# Reading an antibody interface on a phage head-tail adaptor

The binder, an antibody Fv, covers several strands of a Clostridium bacteriophage head-tail adaptor and the loop at its C-terminus, a surface mixing acidic and hydrophobic side chains.

Target: MFSYFYNKEVYTITKTKVKNDLGQLVESYSKDKSFKADIQSLTEKSMTRTWGRNLEATLEMYTDIALKVDDIVLYNNETYVIEARVNWDSYSIYALKECDINVTK

Starting design: VH: EVKLQESGGGLVQPGGSLKLSCATSGFTVSDYWMYWVRQTPEKRLEWVAYIKQGSDITYYPDTVKGRFTISRDNAKNTLYLQMSRLKSEDTAMYYCARADSPSELLYWGQGTTVTVSS VL: DIVLTQSPSSLSASLGDTITITCHASQNVYDFLSWYQQKPGNIPKLLIYKASNLLTGVPSRFSGSGSGTGFTLTISSLQPEDIATYYCQQMLKRPHTFGGGTKLEIK

The predicted pose of the binder on its target:
């Protein structure tokens, strides 16, 4: 695999249970595992050639890491929901839609 | 005990400027997303700005973008809202709030009133 | 922009009644919807987060449900202290938006 192009640090986001200031156990979002990926702007040309449909996503992410639609990742201090994926033999392409999920340290 | 207290509101003419402060205690201001939310005289609630934890990343709705700046002073544990080129539509009660994970405004200050009037 | 439409805009009910307030999102917000209560003369107060989770200290007669675009707040056994305006809010997509509010009065 040519991981030379995977130079952007991305984190998976997981749900955890934490106590809030009121002592209540609440669902919280936190960084989980980091991985390297290639991240490019999603263009109108890419939308036609790669995806075959219109997407709200603004980025494409190339990686060996297996993720699912609706999974959340953190890149460059912004959270993204996976809107779509295309699987190839040795890697996957993910369409990333920006969202505002409050991730704890 | 978590506390937030806004100050710096007042009466200002259209085109004027005002800087709001939000003194916080009981938590470290840089550890949380911090918000400014306003309530109009018609009782509508509107997001005004937020600043992300641990960074200087800020966001604004188009209605105030370019006119308002959110900032914080970590040493003073204080959040700010610099408002410029104020319009009558900016008349409101301004609240600061702490945003908690997963996505809610858990703690609100008492508010400070801004009146933009000729 | 995600528009949150609350219904009804105002409501008058009797003590002991059960009432339901709806919030419709113009786009999918998953379960990232919160409910706030603002009593007359007071600041807004969080009641429910992530559609259905009661904040500690909120009476169990309050409940929330829904996901995607349709959400409800239900108040059972109405009490005099429930006189307030109720707001829904989403913070998933910028601009972050609130519903227009539902004013509850007790007959």
């Amino acid at each position: 695999m040519f991981s030379y192009f995977y130079n952007k640090e991305v984190y998976t986001i997981t749900k955890t249970k934490v106590k809030n200031d009121l002592g209540q156990l609440v669902e919280s979002y936190s960084k989980d595992k980091s991985f390297k990926a290639d991240i490019q702007s999603l263009t109108e040309k890419s939308m036609t050639r790669t995806w075959g449909r219109n997407l709200e996503a603004t980025l494409e992410m190339y990686t060996d890491i297996a993720l699912k639609v609706d999974d959340i990742v953190l890149y460059n201090n912004e959270t993204y929901v996976i809107e779509a994926r295309v699987n190839w033999d040795s890697y996957s392409i993910y369409a990333l839609k920006e969202c505002d999920i409050n991730v704890t340290k | 005990e978590v506390k937030l207290q806004e100050s710096g509101g007042g009466l200002v003419q259209p085109g004027g400027s005002l800087k709001l402060s939000c003194a916080t205690s009981g938590f470290t201001v840089s550890d949380y997303w911090m918000y400014w939310v306003r309530q109009t005289p018609e009782k509508r609630l509107e997001w005004v700005a937020y600043i992300k934890q641990g960074s200087d990343i800020t966001y604004y709705p188009d209605t105030v973008k370019g006119r308002f700046t959110i900032s914080r002073d970590n040493a003073k544990n204080t959040l700010y809202l610099q408002m410029s080129r104020l319009k009558s539509e900016d008349t409101a009660m301004y609240y600061c709030a702490r945003a908690d994970s997963p996505s809610e405004l858990l703690y609100w200050g008492q508010g400070t009133t801004v009146t933009v009037s000729s | 922009d995600i528009v949150l439409t609350q219904s009804p805009s105002s409501l008058s009910a009797s003590l002991g009644d059960t009432i339901t307030i709806t919030c419709h999102a113009s786009q999918n917000v998953y379960d990232f919807l919160s409910w706030y209560q603002q009593k007359p003369g007071n600041i807004p107060k969080l009641l429910i987060y992530k559609a259905s989770n009661l904040l500690t200290g909120v009476p169990s007669r309050f409940s929330g449900s829904g996901s995607g675009t349709g959400f409800t707040l239900t108040i059972s056994s109405l009490q005099p202290e429930d006189i307030a305006t109720y707001y829904c809010q989403q913070m998933l997509k910028r601009p972050h938006t609130f519903g227009g509010g539902t004013k509850l009065e007790i007959k």

Nothing here is measured: structures are modelled, and each outcome reflects a computed assessment of the interface. Numbering is sequential along each chain. Binder residues carry VH or VL, and all others belong to the target. Each trial modifies the current lead, initially the starting design, and is compared with it.

## Trial 1: VL T56V and K93R

VL Thr56 in CDR-L2 rests against Leu22 and hydrogen-bonds to Gln24, while VL Lys93 in CDR-L3 pairs with Glu56. Predicted affinity increases, making this the current lead.

Valine loses the side-chain hydrogen bond but keeps the packing. Arginine retains the salt bridge, bonds to the Glu98 backbone and lies against Lys97 and Cys99. Its longer reach may outweigh repulsion from Lys97, though neither substitution is isolated.

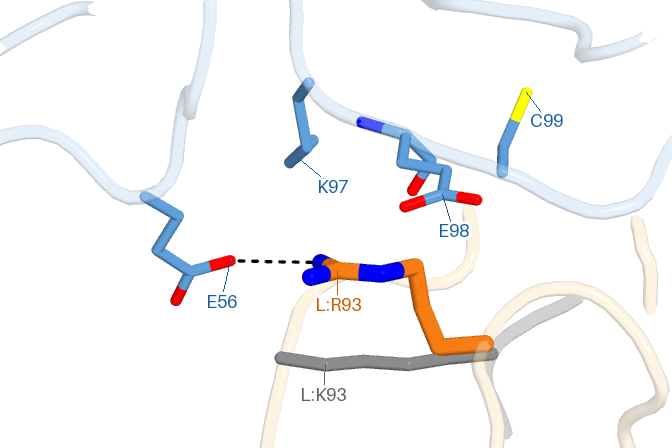
VL K93R beside Glu56, Lys97, Glu98 and Cys99, with the old side chain gray, the new orange and target residues blue. These views use one predicted model apiece and draw its polar contacts as dashes; some don't hold up in repeat predictions, and the text doesn't count them.

## Trial 2: VL R93D and R94S

VL Arg93 pairs with Glu56, and VL Arg94 with Glu98 and Asp100. Replacing both is predicted to weaken binding greatly.

The variant cannot be placed reliably. Removing positive charges and adding a negative one probably suits this acidic patch poorly.

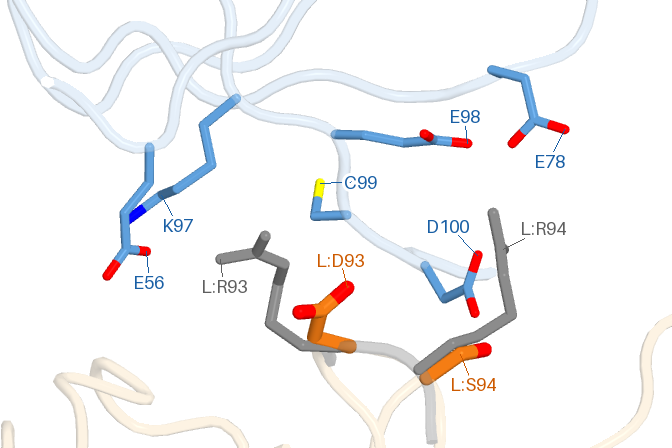
VL R93D and R94S, overlaid on the earlier pose, near Glu56, Glu98 and Asp100.

## Trial 3: VH W33T and VL L92N

VH Trp33 in CDR-H1 covers Asp100, Ile101 and Asn102, while VL Leu92 touches Cys99 and Ile101. The pair is computed to be strongly unfavorable.

Threonine only hydrogen-bonds to Asn102, and asparagine keeps Cys99 and a backbone bond to Asp100 but leaves Ile101. Smaller or more polar groups likely cover this loop less well.

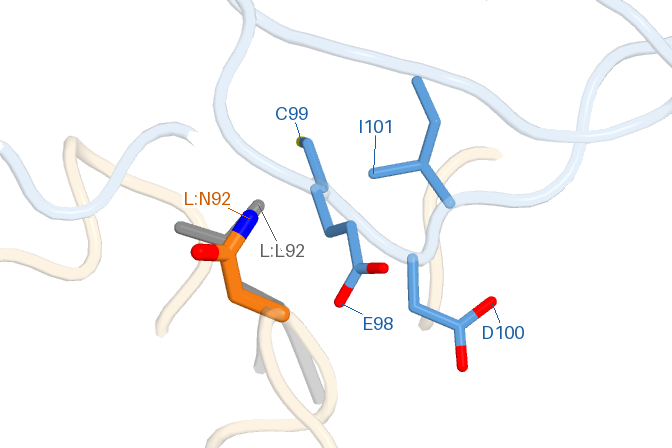
VL L92N beside Cys99, Asp100 and Ile101.

## Trial 4: VH K52T and VL R93Y

VH Lys52 in CDR-H2 bonds to the Asn77 backbone and pairs with Glu78, and VL Arg93 pairs with Glu56. Predicted affinity is essentially unchanged, so the current lead stays.

Threonine makes no lasting contact, while tyrosine lies along Lys97, Glu98 and Cys99. Either these salt bridges are dispensable or aromatic packing compensates.

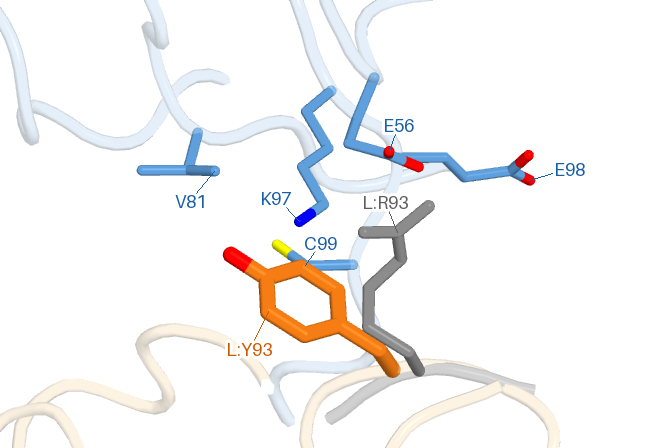
VL R93Y with Glu56, Lys97, Glu98 and Cys99.

## Trial 5: VH Q53Y and VL V56I

VH Gln53 bonds to the Val103 backbone, and VL Val56 contacts Leu22 and Gln24. The substitutions are predicted to boost binding, and both are carried forward.

Tyrosine preserves the bond and adds packing against Val103 and Lys105, while isoleucine repeats valine's contacts. Burying more surface is a plausible explanation.

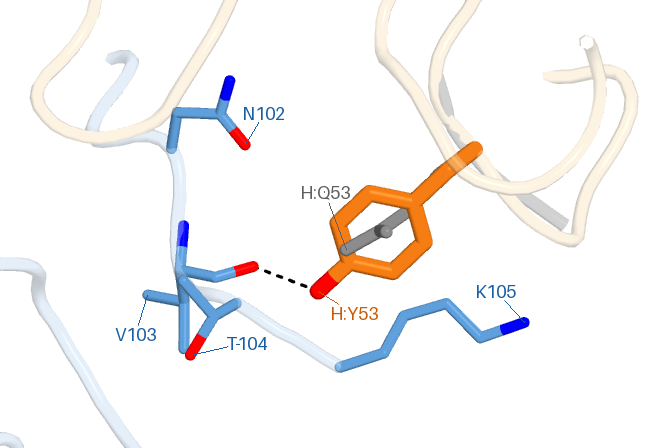
VH Q53Y alongside Val103, Thr104 and Lys105.

## Trial 6: VL M91R and L92I

VL Met91 grazes Asp100, and VL Leu92 sits against Cys99 and Ile101. Predicted binding holds about level, and neither substitution is kept.

Arginine forms no salt bridge with Asp100, so nearby charge alone seems insufficient. Isoleucine reproduces leucine's contacts.

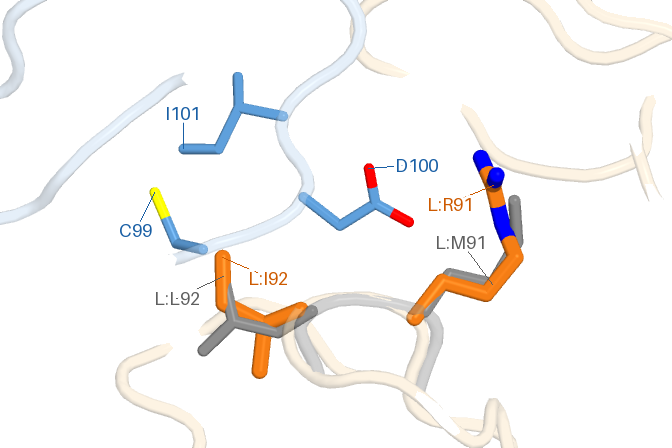
VL M91R and L92I near Cys99, Asp100 and Ile101.

## Trial 7: VH Y50H, VL Q27H and VL H96K

VH Tyr50 and VL His96 both hydrogen-bond to Asp100, while VL Gln27 brushes Glu56. The combination is predicted to stabilize the complex and becomes the current lead.

VH His50 keeps its bond, and VL His27 remains peripheral. VL Lys96 forms a salt bridge with Asp100 and bonds to its backbone. A full positive charge there is an attractive explanation, but the substitutions share the credit.

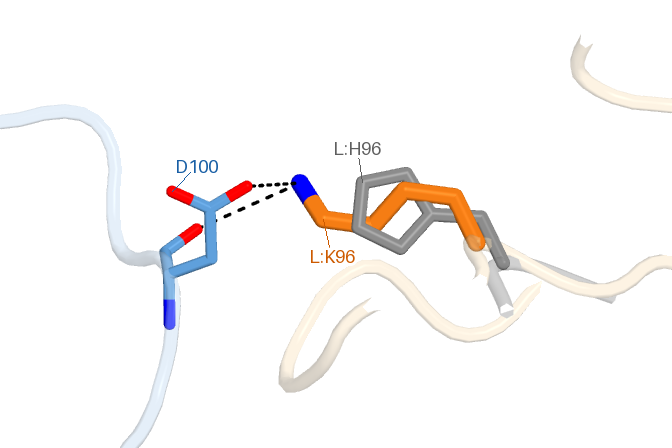
VL H96K next to Asp100.

## Trial 8: VH W33Y and VL Y30S

VH Trp33 spans Asp100 to Asn102, and VL Tyr30 in CDR-L1 contacts Asp70, Val81 and Lys97. Predicted affinity decreases sharply.

VH Tyr33 reaches only Asn102, and serine has no persistent partner. Both sites may need a large ring to bridge their neighbors.

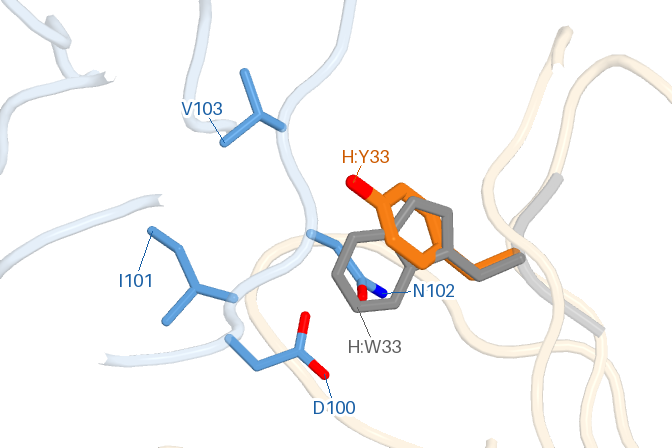
VH W33Y with Asp100, Ile101 and Asn102.

## Trial 9: VH Y59M, VL Y49D and VL R94I

VH Tyr59 bonds to Glu78, framework residue VL Tyr49 leans on Val26, and VL Arg94 pairs with Glu78, Glu98 and Asp100. The changes are predicted to destabilize the complex severely.

No dependable pose emerges. As in trial 2, VL Arg94 is gone, suggesting that it anchors the acidic patch, although it is never changed alone.

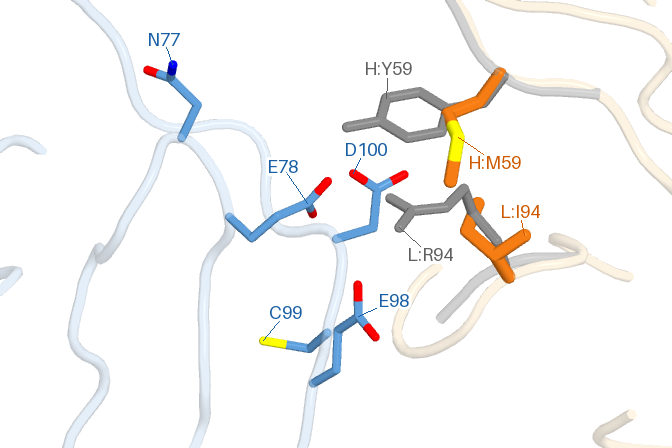
VL R94I and VH Y59M, overlaid on the earlier pose, near Glu78, Glu98 and Asp100.

## Trial 10: VH S101D, VL Y30R and VL F32L

VH Ser101 in CDR-H3 hydrogen-bonds with Ser28, Tyr29 and Asn102. VL Tyr30 contacts Asp70, Val81 and Lys97, and VL Phe32 meets Tyr29 and Ile101. This set is predicted to diminish binding substantially.

Aspartate loses the bonds to the Tyr29 and Asn102 backbones, perhaps because it cannot donate as serine does. Arginine shifts to Ile72 and the Asp70 backbone, while leucine keeps phenylalanine's partners.

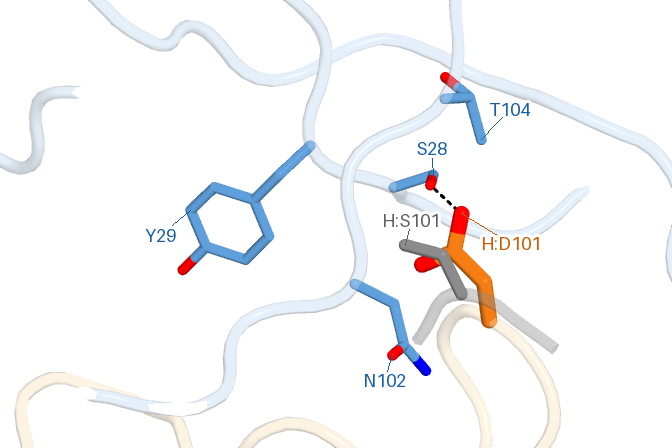
VH S101D among Ser28, Tyr29 and Asn102.

## Trial 11: VH Y53Q, VH P102G and VL L92P

VH Tyr53 covers Val103 to Lys105, VH Pro102 touches Val26, Glu27 and Tyr29, and VL Leu92 meets Cys99 and Ile101. Together the substitutions are computed to be unfavorable.

Glutamine and glycine only skim the target, and VL Pro92 misses Ile101. VH Ser101 also loses hydrogen bonds, possibly because glycine loosens CDR-H3.

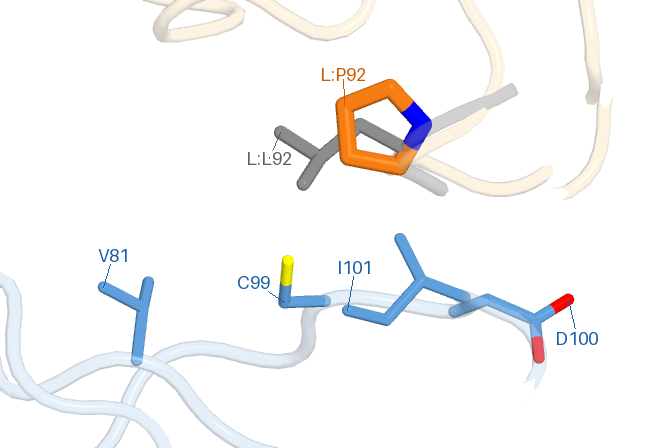
VL L92P near Cys99, Asp100 and Ile101.

## Trial 12: VH H50Y, VL I56T and VL K96H

VH His50 and VL Lys96 engage Asp100, while VL Ile56 lies against Leu22 and Gln24. Restoring the starting residues is predicted to weaken binding.

Tyrosine and histidine still bond to Asp100, and threonine regains its bond to Gln24, but the VL Lys96 salt bridge disappears. This fits the reading of trial 7 without proving it.

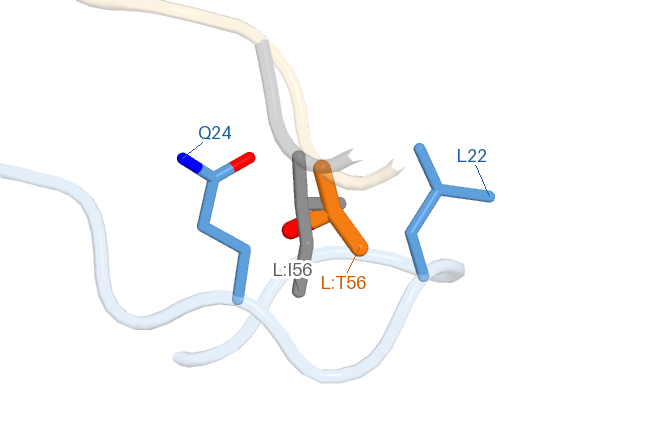
VL I56T beside Leu22 and Gln24.

## Trial 13: VH K52M and Y53M

VH Lys52 bonds to the Asn77 backbone, and VH Tyr53 to that of Val103. With methionine at both positions, predicted affinity decreases steeply.

Both bonds vanish, VH Met53 packs only against Thr104, and VH Trp33 slips off Asp100 and Ile101. Since trial 4 tolerates losing the lysine, suspicion falls mainly on the missing tyrosine.

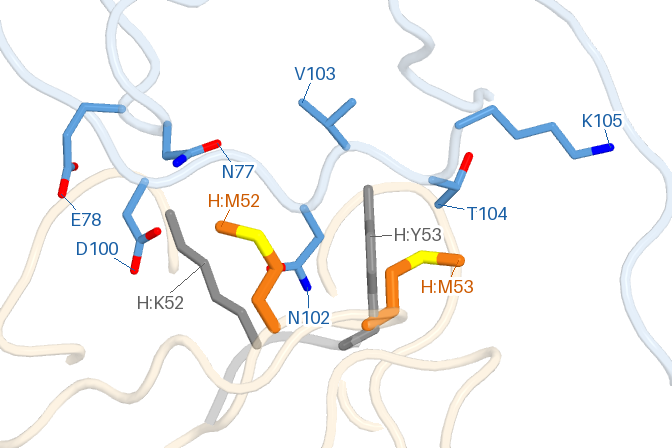
VH K52M and Y53M with Asn77, Val103, Thr104 and Lys105.

## Trial 14: VH Y53Q and VL I56T

VH Tyr53 lies along Val103 to Lys105, and VL Ile56 against Leu22 and Gln24. These reversions are predicted to diminish binding greatly.

Glutamine makes only glancing contact, and VH His50 loses Asp100, while threonine again bonds to Gln24. The ring may steady the surrounding interface, though the contacts do not explain why trial 11, also carrying VH Y53Q, suffers less.

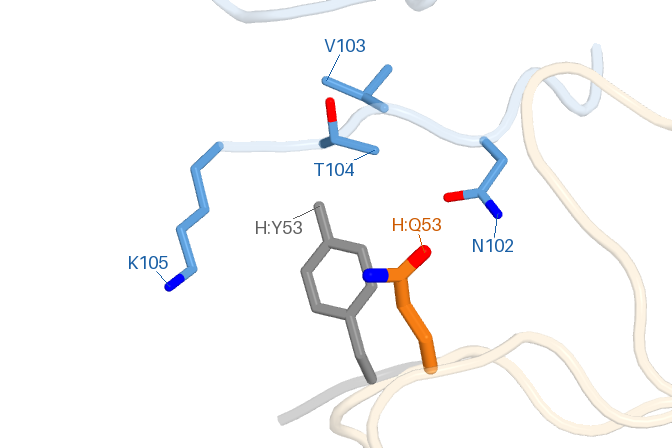
VH Y53Q near Asn102, Val103, Thr104 and Lys105.

## Trial 15: VH R98T and VL Y49E

VH Arg98 in CDR-H3 pairs with Asp21, and VL Tyr49 rests on Val26. The variant is predicted to destabilize the complex.

Threonine finds no stable partner, and VH Ser101 loses hydrogen bonds. Glutamate still reaches Val26, but a charge probably suits that nonpolar neighbor poorly.

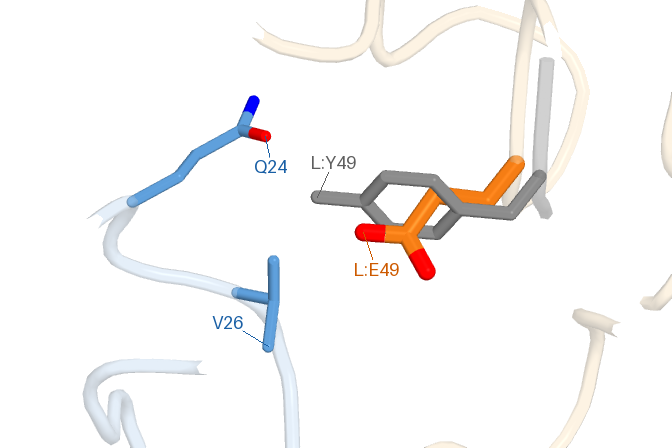
VL Y49E beside Gln24 and Val26.

## Trial 16: VL L54A and L92P

VL Leu54 bonds to Gln24 through its backbone, and VL Leu92 contacts Cys99 and Ile101. Predicted affinity decreases.

Alanine preserves the backbone bond. Proline again misses Ile101, and VL Arg93 loses Cys99 and its bond to the Glu98 backbone, making proline the likelier cause.

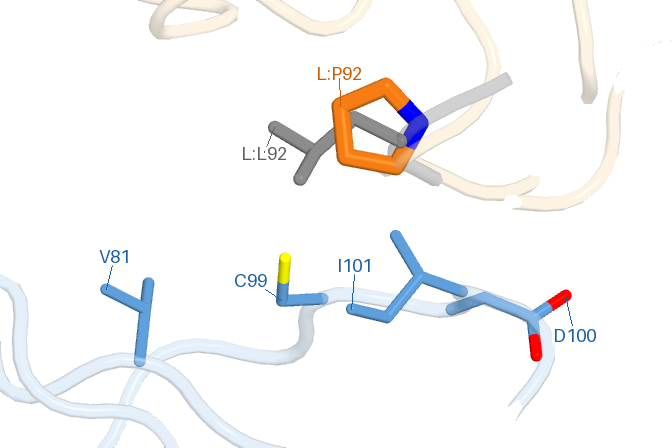
VL L92P with Val81, Cys99, Asp100 and Ile101.

## The final design

The best design comes from trial 7 and carries VH Y50H and Q53Y with VL Q27H, T56I, K93R and H96K. Its interface is confidently modelled, and it is predicted to bind far more strongly than the starting design.

Final design: VH: EVKLQESGGGLVQPGGSLKLSCATSGFTVSDYWMYWVRQTPEKRLEWVAHIKYGSDITYYPDTVKGRFTISRDNAKNTLYLQMSRLKSEDTAMYYCARADSPSELLYWGQGTTVTVSS VL: DIVLTQSPSSLSASLGDTITITCHASHNVYDFLSWYQQKPGNIPKLLIYKASNLLIGVPSRFSGSGSGTGFTLTISSLQPEDIATYYCQQMLRRPKTFGGGTKLEIK

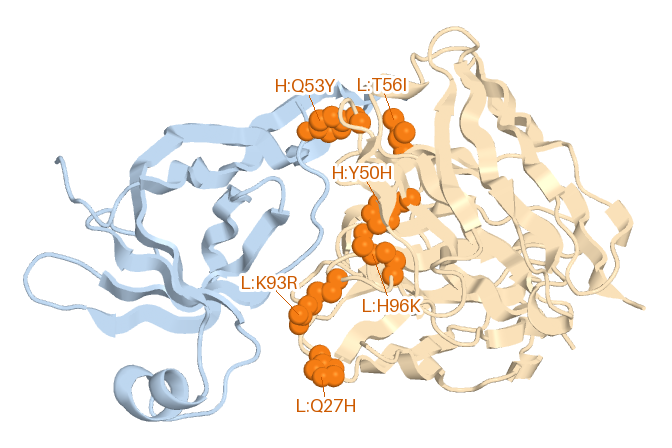
The final complex, with the target pale blue, the binder pale orange and side chains differing from the start as orange spheres.

## What this target wants

Because every trial combines substitutions, individual preferences remain inferences. The predictions favor positive charge at VL 94 and VL 96 around Asp100, with a hydrogen-bonding side chain at VH 50. They favor broad coverage of the C-terminal loop: tryptophan at VH 33, tyrosine at VH 53, and leucine or isoleucine at VL 92 against Ile101. VL 93 appears to accept arginine or tyrosine.

Elsewhere, the favored designs keep tyrosines at VL 30 and VL 49, a hydrophobic residue at VL 56, arginine at VH 98 facing Asp21, and serine and proline at VH 101 and VH 102 beside Tyr29. The predictions argue against removing VL Arg94, shrinking the interface aromatics, putting proline at VL 92, or introducing acids at VL 49, VL 93 or VH 101.